User: A tryptophan lies among acidic residues and tyrosines at this site on flavodoxin from a Paceibacterota bacterium. What suits a minibinder here?

Target: MKNLLIYGTLTGNTENVAQQIKTLVEESAKELEIKNINQTSIADISAVENLLIVASSTWDDGLPCSDMADFLEESAQDLPDLAGKKLAFFGCGDSNYVQFCKAVDILEETFTKKGGEKICNSLKIDGYVEDEGNQEKIKNFAKEITQSL

Starting binder: REYKDRRRFEFEIESGGNRYEIEIERYRYRGKPRYRVEVEGPRNRSYYEALKIAFAKLAREHGITVDPQF

Co-folded model of the target and the binder:
């Protein structure tokens, strides 16, 4: 049963969260492959059987980070039909900016248009990943994902 | 191959008792500005602050304003 997490990261914060989620999911005897978006193809997404998690930090004008934005610009029209697949989303941001974690909303819109079902509230990390509040959010997100696998 | 107008900016920043070397590369992809960031230094809270300082310097010294939520 193939579960995949794809992420865009420039500074490593989103990758850090992805790795923590993978660890937590696998502690519950579930499998989750993670891939950087710059190493991800449409074929990788098409091979997902159960759960696709999509993640990015937010940059200029609320857009995803550069690698994710480039992928969407090049390939969003070629995304497969995701009907019957589960979706979840997360991203890193900074609430001092008006468009806090807007990239997460963009990912939600882009991928749910393809027919997948969002299985939980999206995770929006505000600031430093290791802050206690963010750590609790990460644990709860991973728990909700595991309960739906 | 489709990337144009690459410019590279380097900053040495001290934050939280740590020294950071931060390289910001700006390029264009299909007419839109894009960024890459390379950072040398320990990854903790001062890392986050060093990045904010680097982007503030980019705006001040080169007129390039970015809203990086990291």
């Amino acid at each position: 049963m193939k579960n995949l997490l794809i992420y865009g990261t420039l500074t490593g914060n989103t990758e850090n969260v992805a790795q923590q989620i993978k660890t937590l999911v696998e502690e519950s005897a579930k499998e989750l492959e993670i891939k950087n978006i710059n190493q991800t193809s449409i074929a990788d997404i098409s091979a997902v059987e159960n759960l696709l998690i999509v993640a990015s930090s937010t940059w200029d004008d609320g857009l995803p980070c550069s690698d994710m934005a480039d992928f969407l610009e090049e390939s969003a029209q070629d995304l497969p039909d995701l009907a019957g697949k589960k979706l979840a989303f997360f991203g890193c941001g900074d609430s001092n900016y008006v468009q806090f974690c807007k990239a997460v909303d963009i990912l939600e819109e882009t991928f749910t248009k393809k027919g997948g079902e969002k299985i939980c509230n999206s995770l929006k990390i505000d600031g430093y990943v290791e802050d206690e509040g963010n750590q609790e959010k990460i644990k709860n997100f991973a728990k909700e994902i595991t309960q739906s696998l | 191959r489709e990337y144009k107008d690459r410019r590279r900016f380097e900053f040495e920043i001290e934050s939280g008792g740590n020294r950071y070397e931060i390289e910001i590369e700006r390029y264009r992809y299909r007419g839109k500005p894009r960024y890459r960031v390379e950072v040398e230094g320990p990854r903790n809270r001062s890392y986050y602050e060093a990045l904010k300082i680097a982007f503030a310097k980019l705006a001040r010294e080169h007129g390039i304003t970015v809203d990086p939520q990291f």

Reply: Every gain, loss or neutral effect described here, like every structure, is computed rather than measured. Each design mutates the binder and is compared with the parent sequence, the best so far.

User: What happens with p.Tyr29Asn and p.Gln69Tyr together?

Reply: Tyr29 touches target Asp70 and Glu74, while Gln69 hydrogen-bonds to the target backbone at Thr58, Asp94, Gln99 and Cys101. The design ranks worse. Asn29 keeps both partners, but Tyr69 loses those backbone bonds, the likelier cause, though neither mutation is isolated.

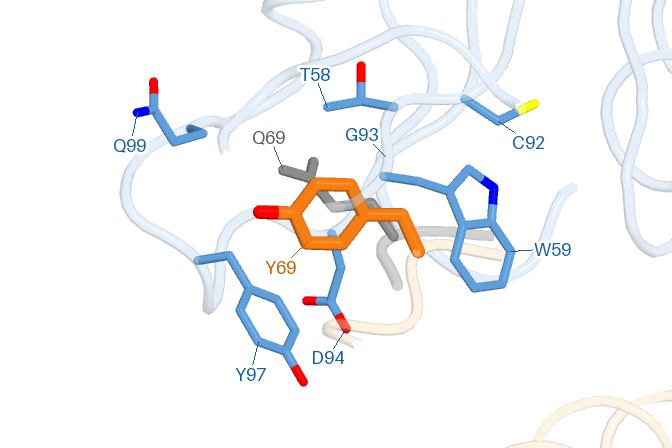
Binder p.Gln69Tyr (old side chain gray, new orange) is shown with target Thr58, Trp59 and Tyr97 (blue). Only one of the repeated predictions is pictured each time, with dashes for its possible hydrogen bonds; the text follows the consensus of the predictions, so the two can differ.

User: And p.Tyr29Arg with p.Pro68Val?

Reply: Tyr29 meets that same acidic pair, and Pro68 rests on target Trp59. The combination is predicted to be tolerated, without displacing the parent sequence. Arg29 forms salt bridges with both acids and Val68 still meets Trp59, so comparable contacts may replace the old ones.

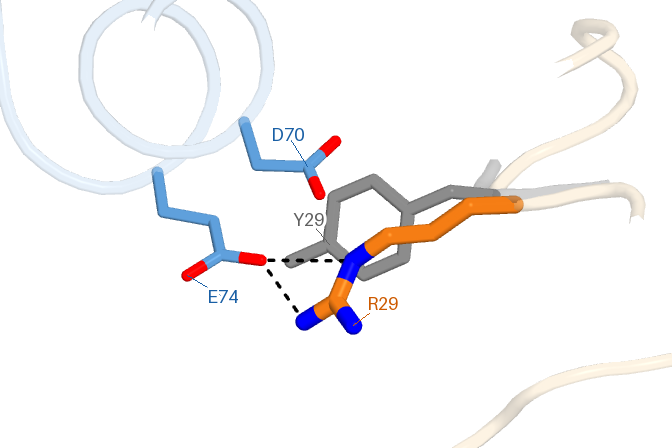
Binder p.Tyr29Arg appears beside target Asp70 and Glu74.

User: What about p.Phe70Leu?

Reply: Phe70 lies against target Trp59, its backbone bonding to Thr11 and Asn13. The modelled interaction gets stronger, and Leu70 is carried forward. Leucine keeps the same contacts, so they leave the gain unexplained.

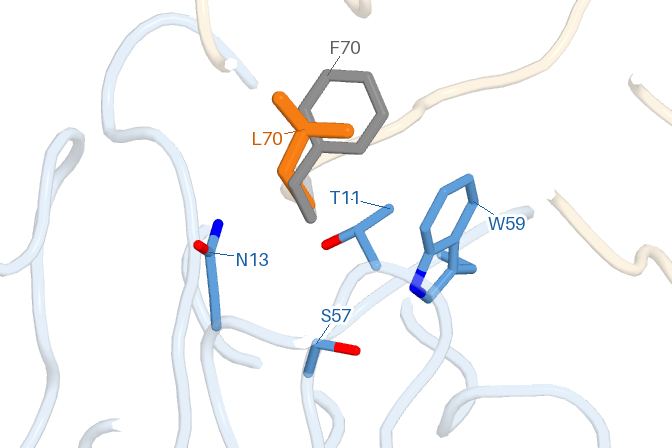
Binder p.Phe70Leu is shown with target Thr11, Asn13 and Trp59.

User: How does p.Tyr29Phe fare?

Reply: Tyr29, on the second strand, hydrogen-bonds to target Glu74. The ranking hardly moves, and tyrosine stays. Phe29 touches only target Asp70, suggesting that the hydroxyl's bond is dispensable.

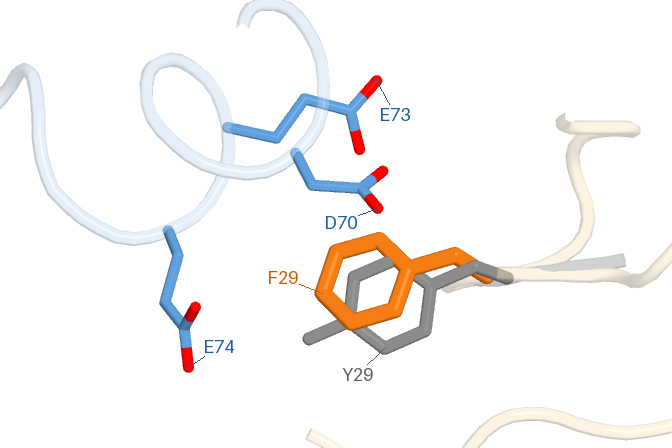
Target Asp70, Glu73 and Glu74 accompany binder p.Tyr29Phe.

User: What of p.Asn44Glu plus p.Val66Pro?

Reply: Both sit in loops, Asn44 grazing target Tyr128 and Val66 contacting Trp59. This design is less likely to bind, by the model. Both replacements keep those contacts, but binder Leu70 leaves Trp59. Proline may distort the binder's tail, although the added acid could also be responsible.

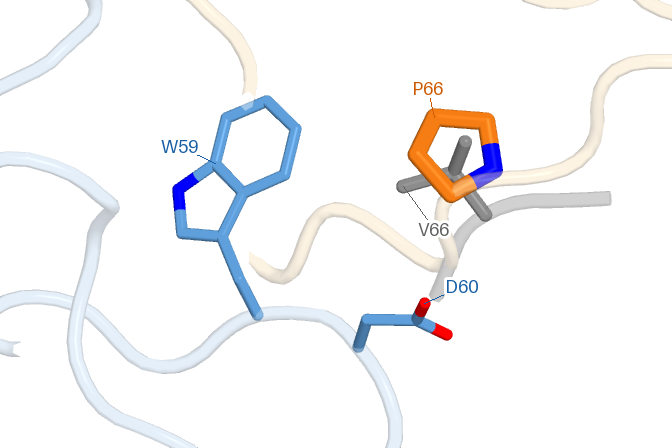
Binder p.Val66Pro appears with target Trp59 and Asp60.

User: And p.Arg45Tyr?

Reply: Arg45, in the helix, lies against target Tyr128 and forms a salt bridge with Asp131. The mutation is expected to reduce affinity. Tyrosine preserves the Tyr128 contacts but lacks the charge to pair with Asp131, which probably explains the drop.

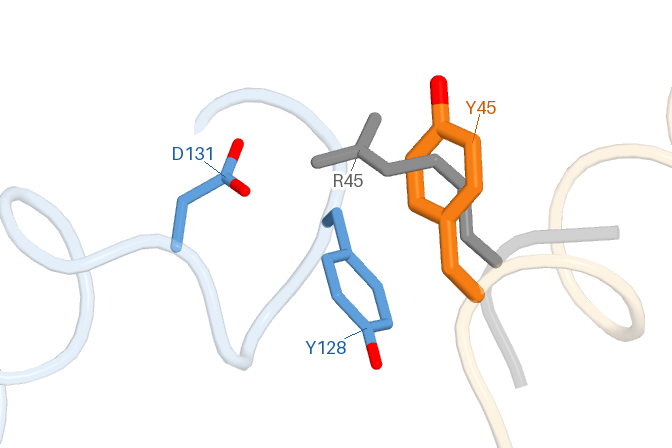
Binder p.Arg45Tyr is shown with target Tyr128 and Asp131.

User: What does p.Tyr48Gly do?

Reply: Tyr48 extends from the helix onto target Gly127 and Tyr128. The modelled interaction gets weaker. Glycine makes no lasting contact, so lost packing is a likely cause, and its flexibility may also loosen the helix.

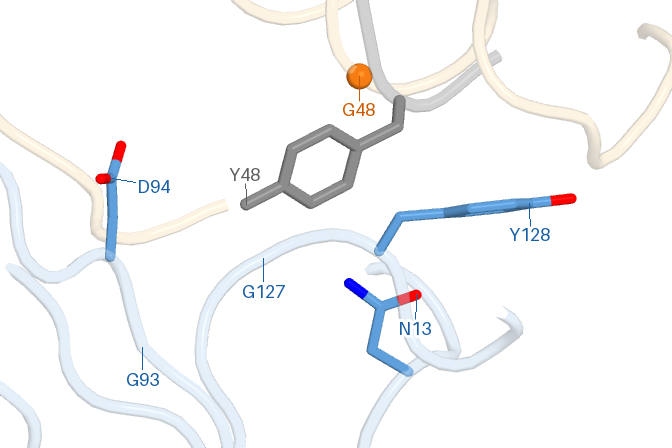
Target Asp94, Gly127 and Tyr128 accompany binder p.Tyr48Gly.

User: How about p.Asp67Glu?

Reply: Binder Asp67 touches target Tyr97 and bonds through its backbone to Asp60, whose negative charge lies near its own. The mutation is predicted to be advantageous and joins the parent sequence. Glu67 adds a hydrogen bond to the backbone of target Asp61, and its extra methylene may ease the repulsion.

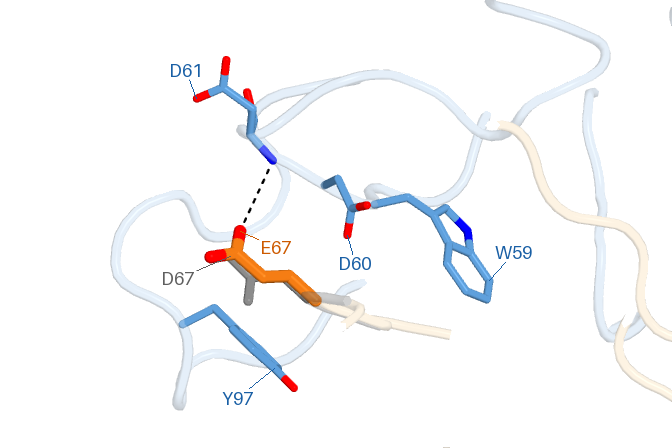
Binder p.Asp67Glu appears with target Asp60, Asp61 and Tyr97.

User: What follows from p.Arg45Asn?

Reply: Arg45 still engages target Tyr128 and Asp131. The design ranks far worse. Asn45 touches Tyr128 but loses the backbone bond to it and the salt bridge. Both neutral replacements give up Asp131, which suggests that charge pairing matters.

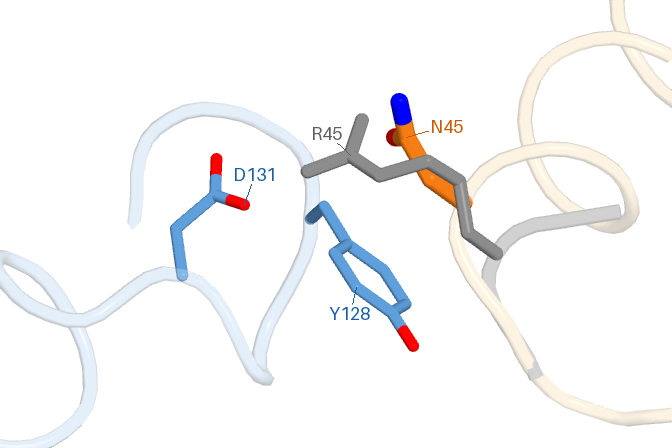
Binder p.Arg45Asn is drawn beside target Tyr128 and Asp131.

User: And p.Gln69Glu?

Reply: Gln69 nestles against target Gly93, Asp94 and Tyr97, bonding to that loop's backbone. The mutation is predicted to be severely damaging. Glu69 packs similarly but loses the bond to target Gln99. Glutamate lacks the amide's hydrogen-bond donor, and its charge is probably unwelcome near Asp94.

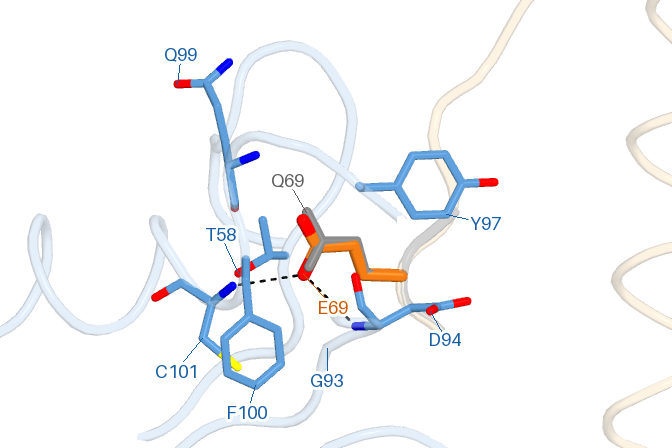
Target Asp94, Gln99 and Cys101 accompany binder p.Gln69Glu.

User: What happens with p.Glu67Ser?

Reply: Glu67 contacts target Asp60, Asp61 and Tyr97. By the model, this design is much less likely to bind. Serine seems too short to reach the Asp61 backbone, as aspartate does, and binder Leu70 also loses its contact with target Trp59.

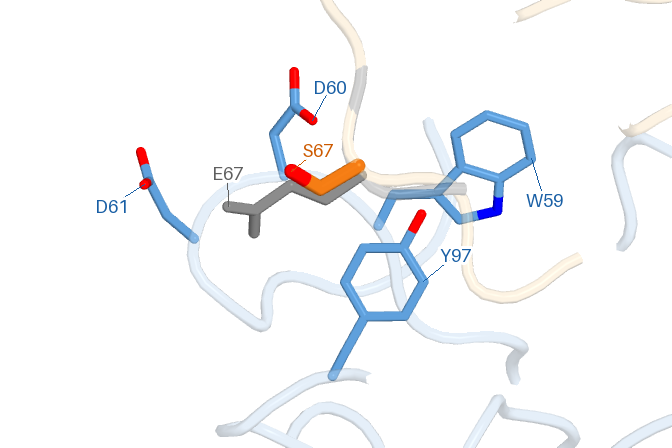
Binder p.Glu67Ser appears with target Trp59, Asp60, Asp61 and Tyr97.

User: How does p.Arg30Val compare?

Reply: Arg30, in a loop, hydrogen-bonds to the backbone of target Glu73. Expected affinity is essentially unchanged, so the parent sequence stands. Val30 rests against Glu73 instead, implying that the bond contributes little.

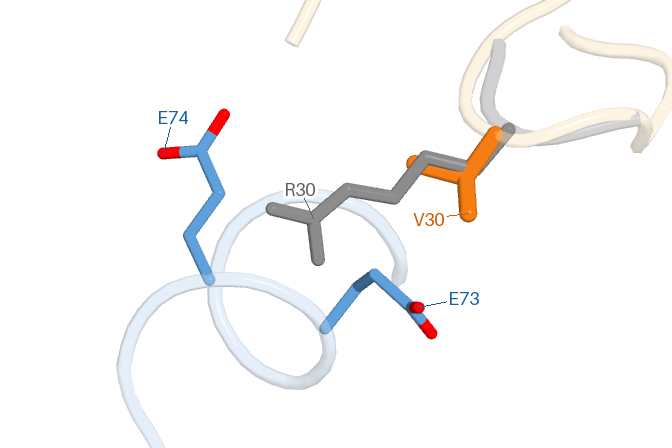
Binder p.Arg30Val is shown with target Glu73 and Glu74.

User: What about p.Gln69Asn?

Reply: Gln69 reaches the target backbone at Asp94, Gln99 and Cys101. The modelled interaction gets much weaker. Asn69 still bonds to target Thr58 and Asp94 but misses Tyr97, Gln99 and Cys101. With one methylene fewer, the amide apparently falls short.

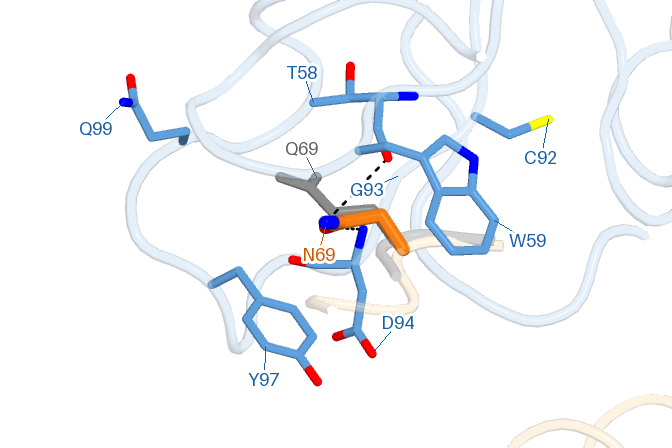
Target Thr58, Asp94 and Gln99 accompany binder p.Gln69Asn.

User: And p.Tyr48Arg?

Reply: Tyr48 covers target Gly127 and Tyr128. This mutation is expected to reduce affinity sharply. Arg48 keeps both contacts and even gains a salt bridge with target Asp94, but the binder's tail loses bonds to target Asp61 and Thr11. Taken with glycine, this suggests that a flat ring fits better.

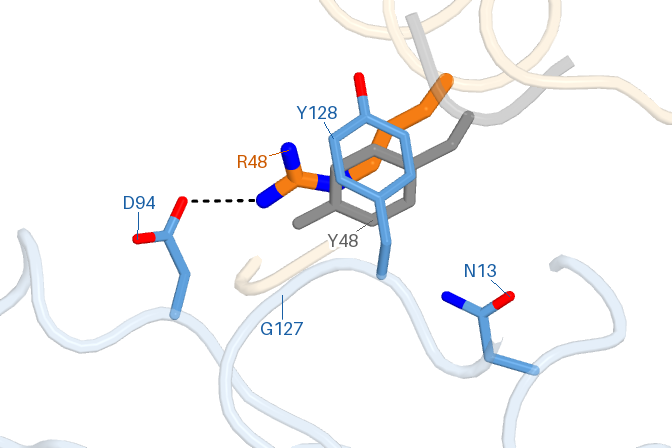
Binder p.Tyr48Arg appears with target Asp94, Gly127 and Tyr128.

User: What do p.Arg1Lys and p.Val66Thr do together?

Reply: Arg1 forms a salt bridge with target Glu74, and Val66 leans on Trp59. The design ranks better, and both mutations are kept. Lys1 has no stable contact, while Thr66 only brushes target Asp60 and Tyr97. New packing elsewhere, binder Tyr35 on target Asp60 and binder Tyr47 on target Thr11, may help, but neither mutation can be credited alone.

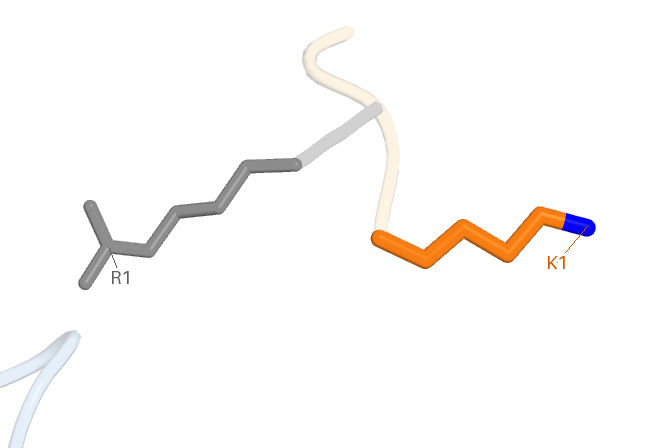
Binder p.Arg1Lys is shown with the old binder overlaid on the new pose and no target residue near enough to draw.

User: How about p.Leu51Tyr?

Reply: Leu51, in the helix, sits against target Thr11. The mutation is predicted to be highly damaging. Tyr51 still meets Thr11, but binder Tyr35 and Pro68 lose target Asp60 and Tyr97, respectively. The larger ring may push the binder out of position.

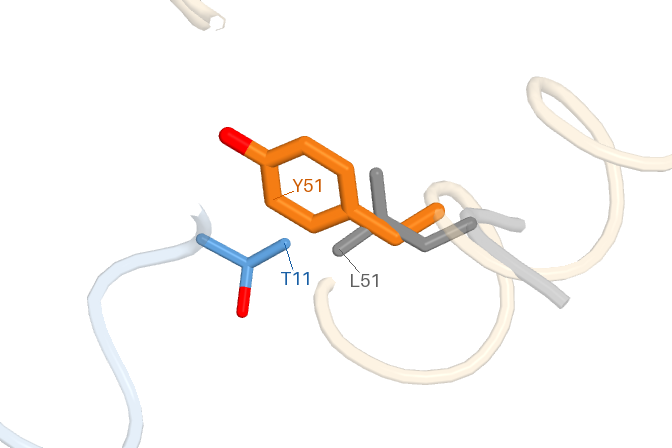
Binder p.Leu51Tyr is drawn beside target Thr11.

User: And p.Ala59Pro?

Reply: Binder Ala59 lies in a loop without any persistent target contact. The mutation is expected to enhance affinity and is retained. Pro59 also stays clear of the target, so direct contacts offer no explanation. It may stiffen the loop, and binder Glu67 no longer sits near the charge of target Asp60.

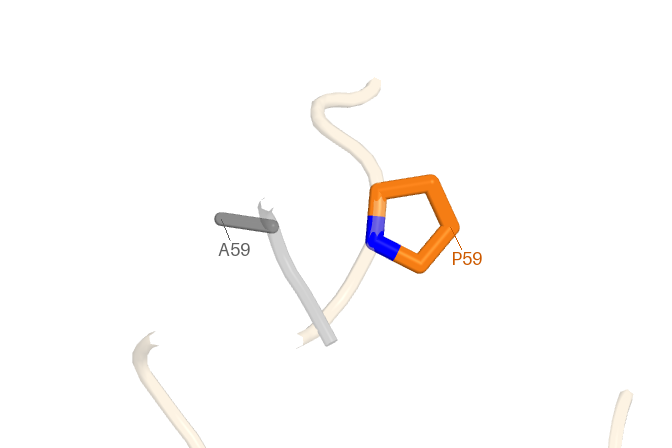
Binder p.Ala59Pro appears with no target residue close enough to draw.

User: Which design is best overall?

Reply: The one carrying p.Arg1Lys, p.Ala59Pro, p.Val66Thr, p.Asp67Glu and p.Phe70Leu. It ranks far better than the start, with a confidently predicted interface.

Its sequence is: KEYKDRRRFEFEIESGGNRYEIEIERYRYRGKPRYRVEVEGPRNRSYYEALKIAFAKLPREHGITTEPQL

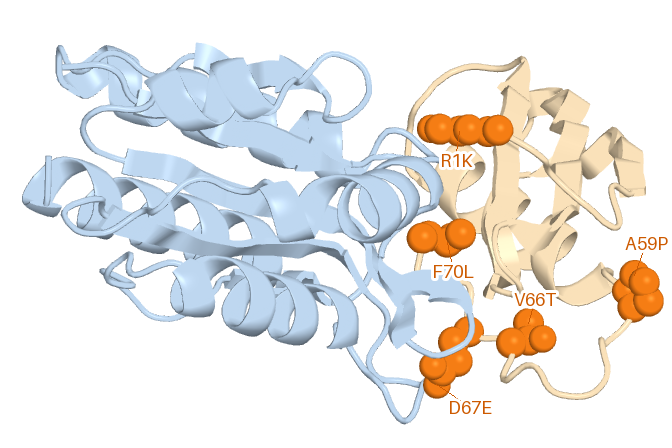
The final complex shows the target in pale blue and the binder in pale orange, with side chains that differ from the start as orange spheres.

User: What does this target want from a binder?

Reply: The predictions favor a tail fitted around target Trp59 and Tyr97. Binder position 69 calls for glutamine, whose length and neutral amide appear to match the target's loop backbone. Glutamate is preferred at 67 over shorter side chains, and leucine at 70 over phenylalanine, with proline in the preceding loop at 59. Lys1 and Thr66 are supported only as a pair.

Along the binder's helix, they favor positively charged Arg45 for target Asp131, aromatic Tyr48 for target Gly127 and Tyr128, and compact, hydrophobic Leu51 for target Thr11. Binder positions 29 and 30 appear permissive. The predictions argue against shortening or charging Gln69, neutralizing Arg45, enlarging Leu51, or trading the ring of Tyr48 for a salt bridge, even on so acidic a target.